Target, serine peptidase inhibitor Kazal type 1 from Tetrapoda: MKITSIFLLTILALMSYSGDCRINKQGRQPVCEDIGGCIKIYDPVCGTDGRTYPNECTLCQENKNRQFPVLIRKKGTC

Starting binder, a nanobody (VHH) of 121 residues: QVQLVESGGGLVQAGGSLRLSCAASGFTHEILAHHWYRQAPGKEREWVAAIEVASGSTHYADSVKGRFTISRDNAKNTVYLQMNSLKPEDTAVYYCNVETLVSKRLIEDYWGQGTQVTVSS

Folding the sequences together gives this model.
Amino acid sequence: MKITSIFLLTILALMSYSGDCRINKQGRQPVCEDIGGCIKIYDPVCGTDGRTYPNECTLCQENKNRQFPVLIRKKGTC
Amino acid sequence: QVQLVESGGGLVQAGGSLRLSCAASGFTHEILAHHWYRQAPGKEREWVAAIEVASGSTHYADSVKGRFTISRDNAKNTVYLQMNSLKPEDTAVYYCNVETLVSKRLIEDYWGQGTQVTVSS
């Protein structure tokens, strides 16, 4: 059906343009061990929020106070 | 020898503004980022904002986005937190934090003593 195809194409196009941040969120969950603190090792990760965290444990600590956790987009600085 | 001196806290009515300052001195290692944290009575300390030194990128907790602005004066080695549209839930002790790269693989955090912000309704 032409109308259905037009709606599907426009929905797909909108997802391609503006939905990448919500649907194509490319991140892994951090491995978090809640043992009171983080070792002060510099081993940075780039969060899905665009922030560089000094290590994965620090991202875990910050996620405790978030309604929606930040995931790891890639190893290293953003 | 490292010192962080916070200032600018106080009592303000809801909807008002405050500007916090954190003057940093005595640092000999590369500063990676400056942070503001806060701790309300009976709650855990929470991250508020960050400015990354190398990129200049700024980041904010969702609860303060659009109301708070972090900035840095590189010449004075001073970081600011401009707090607008203050709410009673912003009442807390605010701490500045400096994150340094001590070696290629080690970091060190430095904390101020905190400054009280009280927002009355």
């Amino acid at each position: 059906m032409k109308i259905t195809s037009i709606f599907l194409l426009t929905i797909l196009a909108l997802m391609s343009y503006s939905g990448d941040c919500r649907i194509n969120k490319q991140g892994r969950q951090p491995v978090c061990e809640d043992i009171g603190g983080c070792i002060k090792i510099y081993d940075p990760v780039c969060g899905t929020d665009g922030r560089t965290y000094p290590n994965e444990c620090t991202l875990c600590q910050e996620n405790k106070n978030r309604q929606f956790p930040v995931l790891i987009r890639k190893k290293g600085t953003c | 020898q490292v010192q962080l001196v916070e200032s600018g806290g106080g009592l303000v009515q809801a909807g008002g503004s405050l500007r916090l300052s954190c003057a940093a001195s005595g640092f000999t290692h590369e500063i990676l980022a400056h942070h503001w944290y806060r701790q309300a009575p009976g709650k855990e300390r929470e991250w508020v904002a960050a400015i990354e030194v190398a990129s200049g990128s700024t980041h904010y907790a969702d609860s303060v986005k659009g109301r708070f602005t972090i900035s840095r004066d590189n010449a004075k080695n001073t970081v600011y937190l401009q707090m607008n549209s203050l709410k009673p839930e912003d009442t807390a002790v605010y701490y500045c934090n400096v994150e340094t790269l001590v070696s290629k693989r080690l970091i060190e955090d430095y904390w101020g003593q905190g400054t009280q912000v009280t927002v009355s309704s």

Residues are numbered sequentially along each chain, without an antibody numbering scheme. The site on the target comprised loop residues Lys40, Ile41, Tyr42, Asp49, Pro54, Asn55, Arg66 and Cys78, strand residues Gly50, Arg51 and Thr52, and helix residues Thr58, Glu62 and Asn65. The starting binder met the region around target Tyr42 with CDR1 and CDR3, the strand with CDR2, and the helix with its framework.

All structures and outcomes were computed predictions, and none was measured in a laboratory. Each mutant carried one replacement in the binder and was compared with the running best, initially the starting design.

## Mutant 1: His29 to Asp

Binder His29, in CDR1, had no persistent contact with the target. Its replacement by Asp, when placed in the starting design, favorably shifted predicted binding, and the mutant became the running best.

Asp29 also stayed clear of the target, while binder Ile107 gained a contact with target Ile41. The added negative charge may have acted indirectly, but the contacts did not establish a cause.

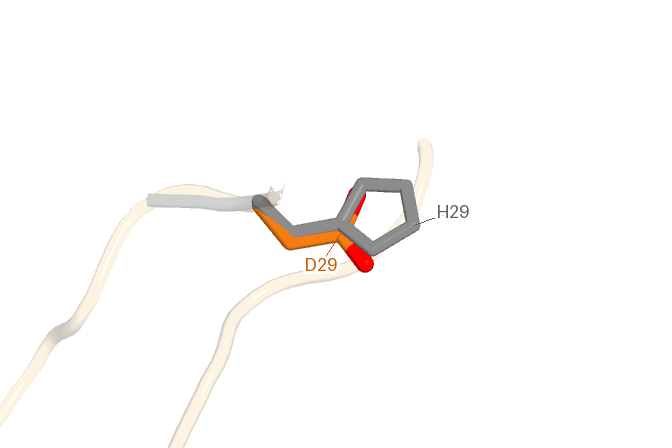
His29 to Asp, with the old side chain in gray and the new one in orange; target residues, blue in the close-ups, are too distant to appear here. These views use one predicted model apiece and draw its polar contacts as dashes; a bond that most other predictions lack is treated as absent in the text.

## Mutant 2: Glu52 to Phe

Binder Glu52, in CDR2, formed a hydrogen bond to the backbone of target Thr52. With Phe in its place, the binder was predicted to bind far worse, and Glu was retained.

The mutant could not be placed on the target with confidence. A phenyl ring cannot stand in for a carboxylate as a hydrogen-bond acceptor, so the likely cause was the loss of a polar anchor on the strand, perhaps compounded by added bulk.

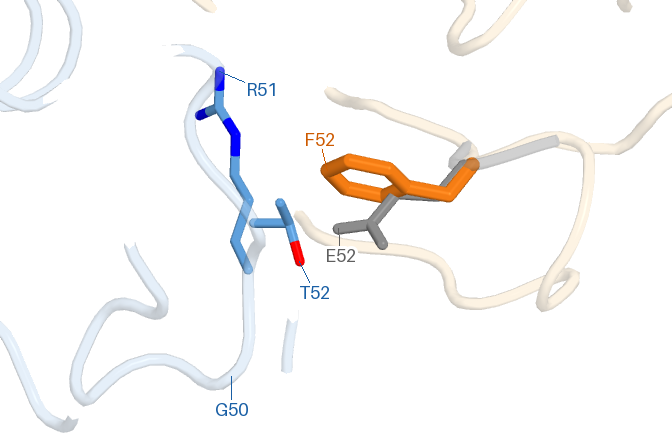
Glu52 to Phe, laid onto the earlier design's pose, with target Gly50, Arg51 and Thr52.

## Mutant 3: His59 to Pro

Binder His59, in CDR2, lay against target Arg51. In silico, replacing it with Pro raised the expected affinity, and this mutant became the running best.

Pro59 touched both target Gly50 and Arg51. In the binder framework, Tyr37 gained a hydrogen bond to target Arg51 and close contact with target Glu62, Glu44 reached target Asn65, and Trp47 lost contact with target Glu62. The compact, rigid proline ring may have let this face of the nanobody settle more closely against the strand and helix.

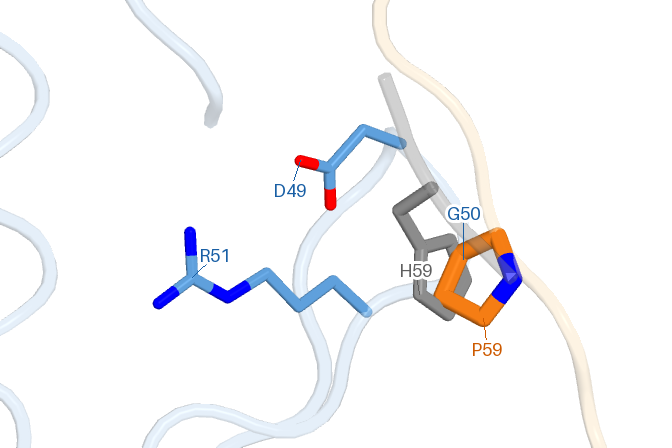
His59 to Pro, with target Asp49, Gly50 and Arg51.

## Mutant 4: Ile107 to Glu

Binder Ile107, in CDR3, shared a backbone-to-backbone hydrogen bond with target Lys40 and rested against target Lys40, Ile41, Tyr42 and Pro54. Glu, when placed here in the running best, shifted predicted binding very unfavorably and was not kept.

No reliable binding geometry emerged. Although the nearby lysine might seem to invite an acid, the surrounding surface was largely nonpolar. Glu probably gave up hydrophobic contact and put a charge where it would be poorly solvated.

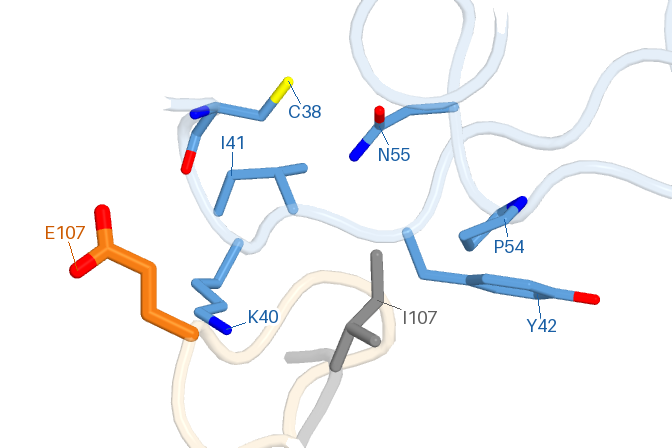
Ile107 to Glu, laid onto the earlier design's pose, with target residues including Lys40, Ile41, Tyr42 and Pro54.

## Mutant 5: Leu106 to Asp

Binder Leu106, in CDR3, only grazed target Lys40 and Ile41. As for its replacement by Asp, the binder ended up with far worse predicted binding, and Leu stayed.

The modelled arrangement of the complex was uncertain, and the slight original contacts did not account for so large a loss. A short, charged side chain may have been unsuited to the surface of target Ile41, or may have disturbed the CDR3 segment that paired with the target backbone.

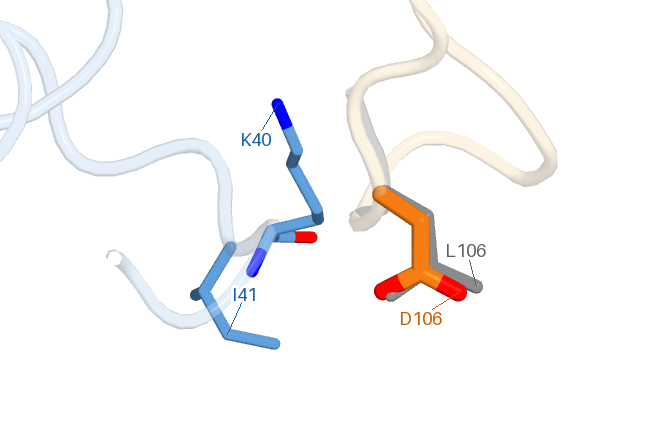
Leu106 to Asp, with target Lys40 and Ile41.

## Mutant 6: His35 to Val

Binder His35, in CDR1, made marginal contact with target Arg51. Replacing it with Val lowered the computed affinity, and the running best was unchanged.

Val35 was similarly marginal, and binder Glu99 gained a salt bridge with target Arg51. That new ion pair did not translate into a better design. The histidine may have supplied a shape or polarity that Val lacked, although the contacts did not reveal it.

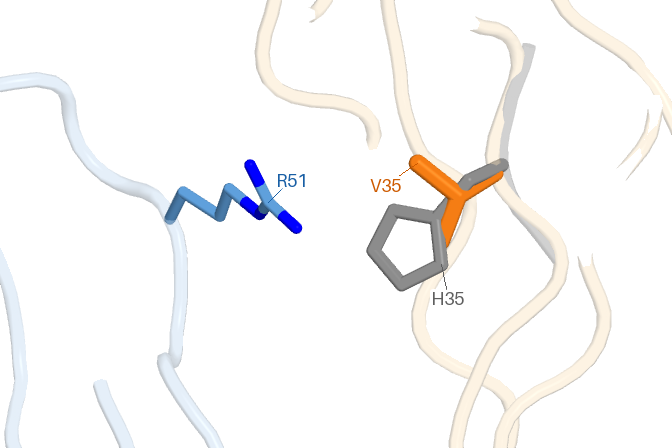
His35 to Val, with target Arg51.

## Mutant 7: His35 to Asp

The same binder histidine, at the fringe of target Arg51, was next replaced by Asp. In the running best, this unfavorably shifted predicted binding, so His35 was kept.

Asp35 only brushed the arginine and formed no salt bridge with it. Since a small nonpolar residue and a small acidic one both fared worse, the larger imidazole ring probably filled this space better than either.

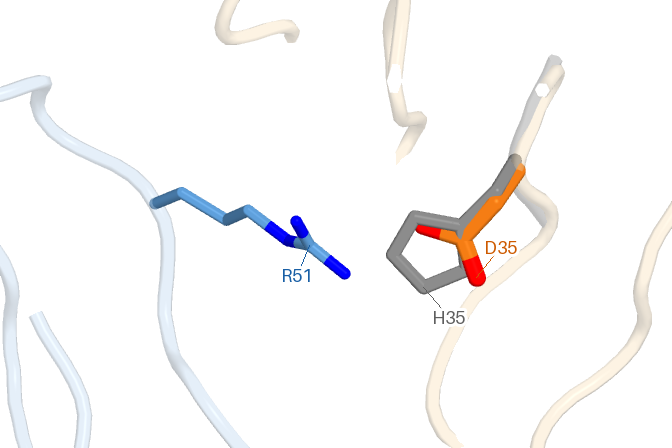
His35 to Asp, with target Arg51.

## Mutant 8: Ile107 to Trp

Binder Ile107 still lay against target Lys40, Ile41, Tyr42 and Pro54, with its backbone hydrogen-bonded to that of Lys40. With Trp at this position, the binder was predicted to bind better, and the mutant became the running best.

Trp107 preserved all these interactions. In addition, binder His35 closed against target Arg51, binder Leu106 against target Ile41, and binder Glu108 formed a salt bridge with target Lys40. The broad indole ring probably covered the nonpolar patch more fully and helped seat its neighbors, consistent with the poor showing of Glu here.

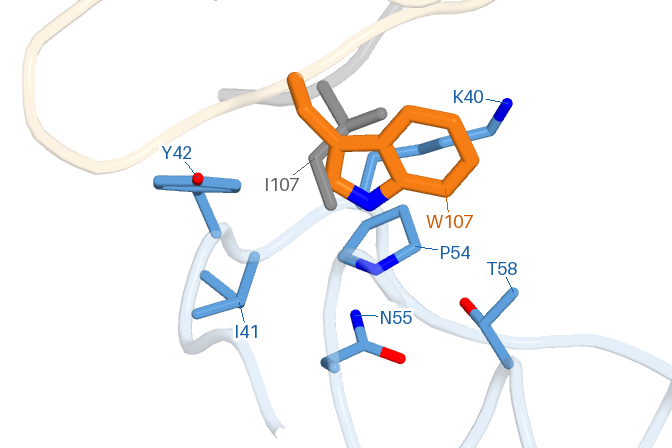
Ile107 to Trp, with target Lys40, Ile41, Tyr42, Pro54, Asn55 and Thr58.

## Mutant 9: Leu106 to Phe

Binder Leu106 now rested directly against target Ile41. In silico, replacing it with Phe did not appreciably alter the expected affinity, and Leu was retained.

Phe106 kept the contact with target Ile41, while binder Trp107 lost its own contact with that residue. Taken with the Asp mutant, this suggested that position 106 needed hydrophobic character but gained nothing from a larger side chain.

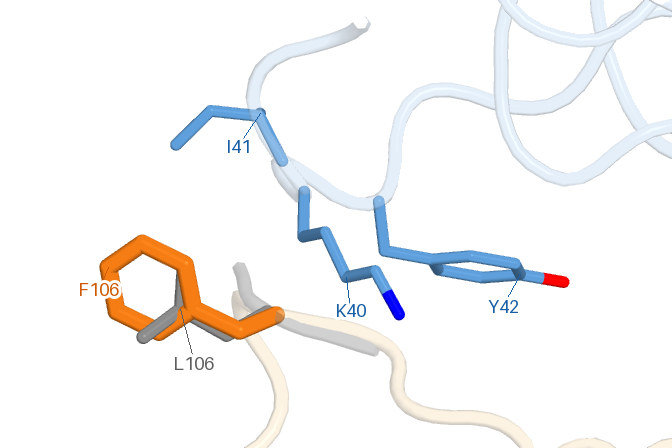
Leu106 to Phe, with target Lys40, Ile41 and Tyr42.

## Mutant 10: Ser57 to Ile

Binder Ser57, in CDR2, lightly touched target Gly50. Ile, when placed in the running best, left predicted binding about where it was and was not carried forward.

Ile57 reached Cys78, the last residue of the target. This added nonpolar contact lay at the edge of the interface and apparently contributed little.

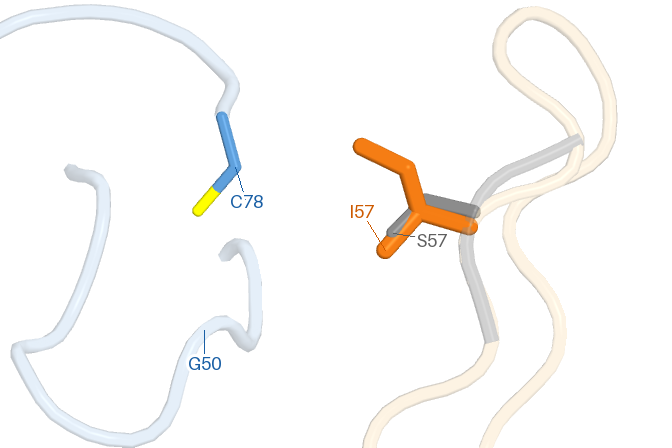
Ser57 to Ile, with target Gly50 and Cys78.

## Mutant 11: Glu99 to Lys

Binder Glu99, in CDR3, lay against target Pro54. As for its replacement by Lys, the binder ended up binding worse in the prediction, and Glu was kept.

Lys99 still touched target Pro54 but brought a positive charge close to target Arg51. Binder Trp107 exchanged its contact with target Ile41 for one with target Thr58, and binder Asp109 lost a salt bridge it had made with target Lys40. Repulsion from the arginine was a plausible cause, and may have displaced the rest of CDR3.

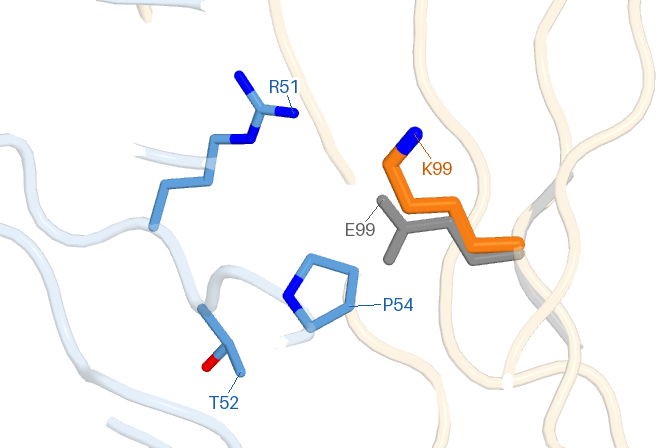
Glu99 to Lys, with target Arg51, Thr52 and Pro54.

## Mutant 12: Arg105 to His

Binder Arg105, in CDR3, formed a hydrogen bond from its backbone to the backbone of target Tyr42. Replacing it with His left the computed affinity essentially unaltered, and the running best stood.

His105 made the same bond. Because the interaction used only main-chain atoms, the length and charge of the arginine were probably dispensable.

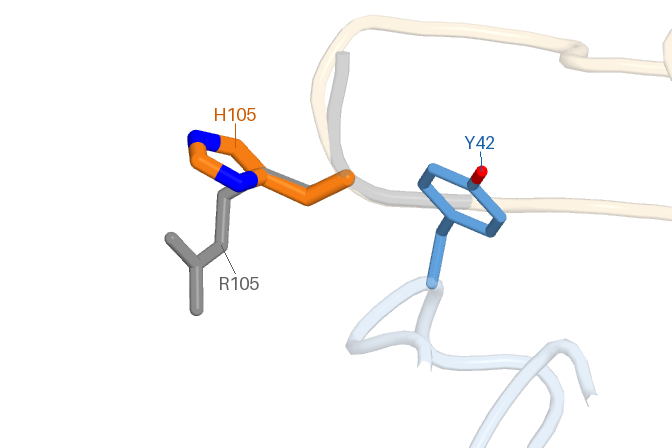
Arg105 to His, with target Tyr42.

## Mutant 13: Ser57 to Asp

Binder Ser57, with its faint contact to target Gly50, was next replaced by Asp. In the running best, this left modelled binding much as it was, and Ser remained.

Asp57 had no lasting contact with the target. The tolerance of both a hydrophobic and an acidic residue suggested a peripheral position with little influence on the interface.

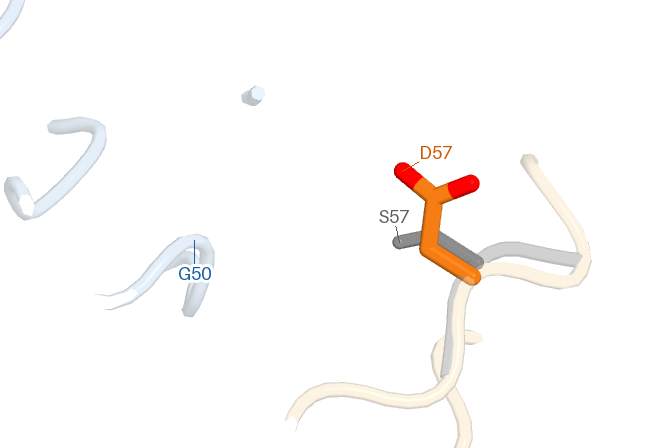
Ser57 to Asp, with target Gly50.

## Mutant 14: Trp107 to Tyr

Binder Trp107 covered target Lys40, Ile41, Tyr42 and Pro54 and held the backbone hydrogen bond to Lys40. With Tyr in its place, the binder was predicted to bind about as well as before, and Trp was retained.

Tyr107 reproduced these interactions, and binder Glu108 made additional close contact with target Lys40. Across the series, Trp and Tyr fared alike, Ile less well and Glu far worse, pointing to a preference for a large aromatic surface.

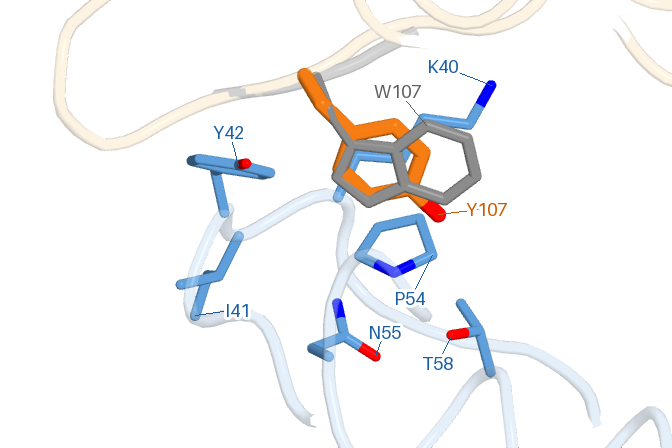
Trp107 to Tyr, with target Lys40, Ile41, Tyr42, Pro54, Asn55 and Thr58.

## Mutant 15: Leu101 to Trp

Binder Leu101, in CDR3, sat against target Tyr42. In silico, replacing it with Trp sharply lowered the expected affinity, and the mutant was set aside.

Trp101 still touched the tyrosine, but the salt bridge between binder Glu108 and target Lys40 disappeared. That loss alone did not clearly explain the size of the effect. The indole may have been too bulky for this space and strained the CDR3 loop.

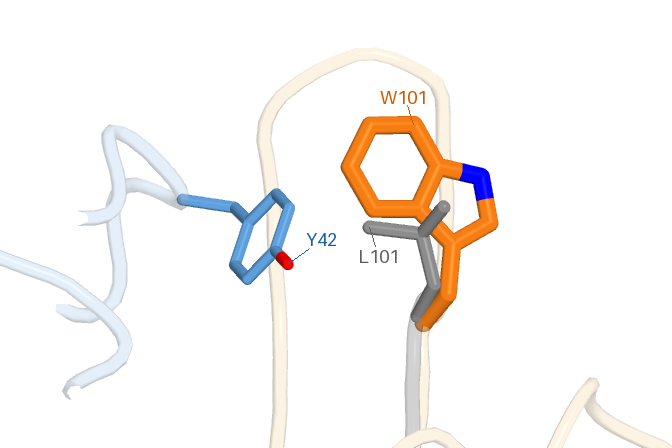
Leu101 to Trp, with target Tyr42.

## Mutant 16: Glu52 to Asp

In the running best, binder Glu52 lay against target Thr52 and was hydrogen-bonded to both its backbone and its side chain. Asp, when placed here, unfavorably shifted predicted binding and was not kept.

Asp52 lost the hydrogen bonds and only just reached the threonine. Asp has the same charge as Glu but is one methylene shorter. Together with the Phe mutant, this implied that the position required both a hydrogen-bond acceptor and enough length to deliver it.

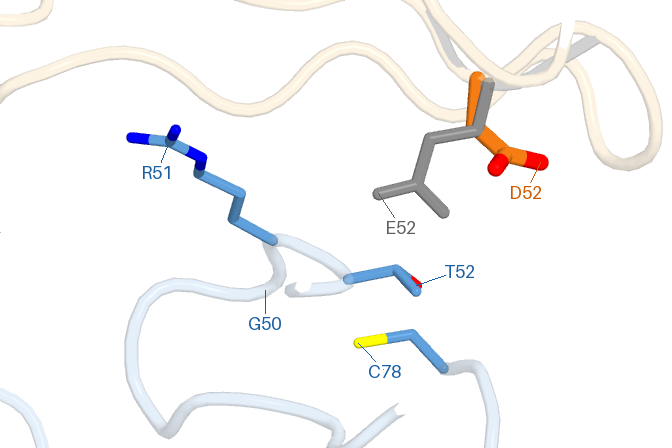
Glu52 to Asp, with target Gly50, Arg51, Thr52 and Cys78.

## Mutant 17: Leu32 to Pro

Binder Leu32, in CDR1, leaned against target Tyr42. As for its replacement by Pro, the binder ended up with much worse predicted binding, and Leu stayed.

The prediction settled on no dependable orientation for this mutant. Proline has less reach than leucine, lacks a backbone NH and restricts the main chain, so it may have both removed the tyrosine contact and distorted CDR1.

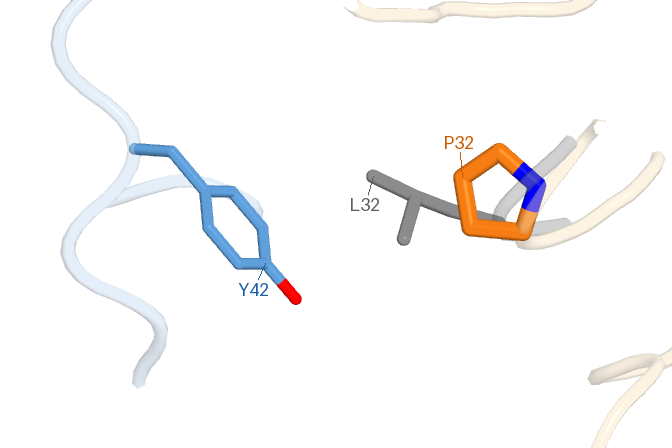
Leu32 to Pro, laid onto the earlier design's pose, with target Tyr42.

## Mutant 18: Arg105 to Phe

Binder Arg105, paired through its backbone with target Tyr42, was replaced by Phe. The computed affinity was about the same, and Arg was retained.

Phe105 kept the backbone hydrogen bond and added no contacts. The equivalence of Arg, His and Phe supported the view that this position contributed mainly through its main chain.

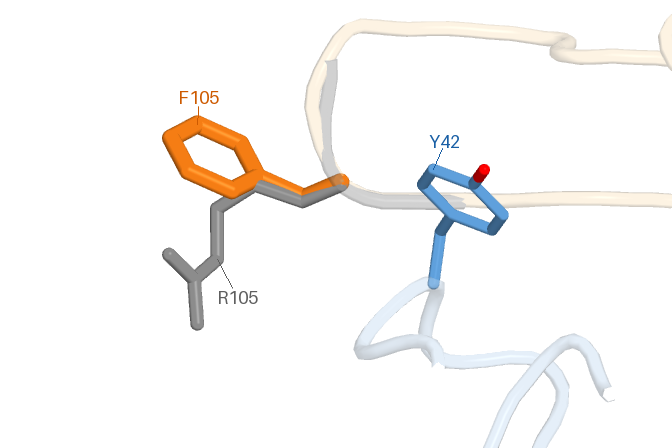
Arg105 to Phe, with target Tyr42.

## Final design and requirements of the site

The best design overall was mutant 8, which combined His29 to Asp, His59 to Pro and Ile107 to Trp. It was predicted to bind far better than the starting design, and its interface was modelled with confidence.

Final sequence: QVQLVESGGGLVQAGGSLRLSCAASGFTDEILAHHWYRQAPGKEREWVAAIEVASGSTPYADSVKGRFTISRDNAKNTVYLQMNSLKPEDTAVYYCNVETLVSKRLWEDYWGQGTQVTVSS

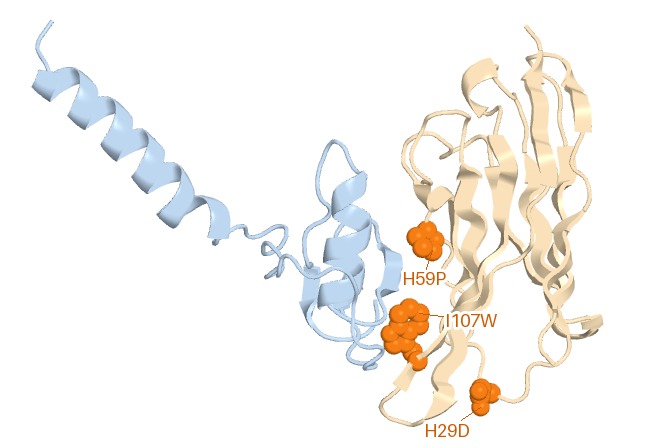
The whole final complex, with the target in pale blue, the binder in pale orange and the side chains that differ from the start as orange spheres.

At the target loop from Lys40 to Tyr42, the predictions favored backbone pairing supported by nonpolar side chains. Binder positions 105 and 107 supplied the main-chain hydrogen bonds. Position 105 accepted varied side chains, whereas 107 did best with Trp or Tyr, which also covered target Pro54. Position 106 suited Leu or Phe against target Ile41, and leucines at 32 and 101 flanked target Tyr42. Binder Glu108 and Asp109 formed salt bridges with target Lys40, though neither was varied.

Along the target strand, the predictions favored Glu at binder position 52 to reach target Thr52, Pro at 59 against target Gly50 and Arg51, and His at 35 beside that arginine. Framework residues Tyr37, Glu44 and Trp47, also never varied, completed the contacts with target Arg51, Glu62 and Asn65. Asp at binder position 29 was favored without touching the target, and position 57 was indifferent to the replacements tried.

The predictions disfavored acidic residues at binder positions 106 and 107, a positive charge at 99 near target Arg51, the bulk of Trp at 101, Pro at 32, smaller side chains at 35, and a shorter or nonpolar side chain at 52.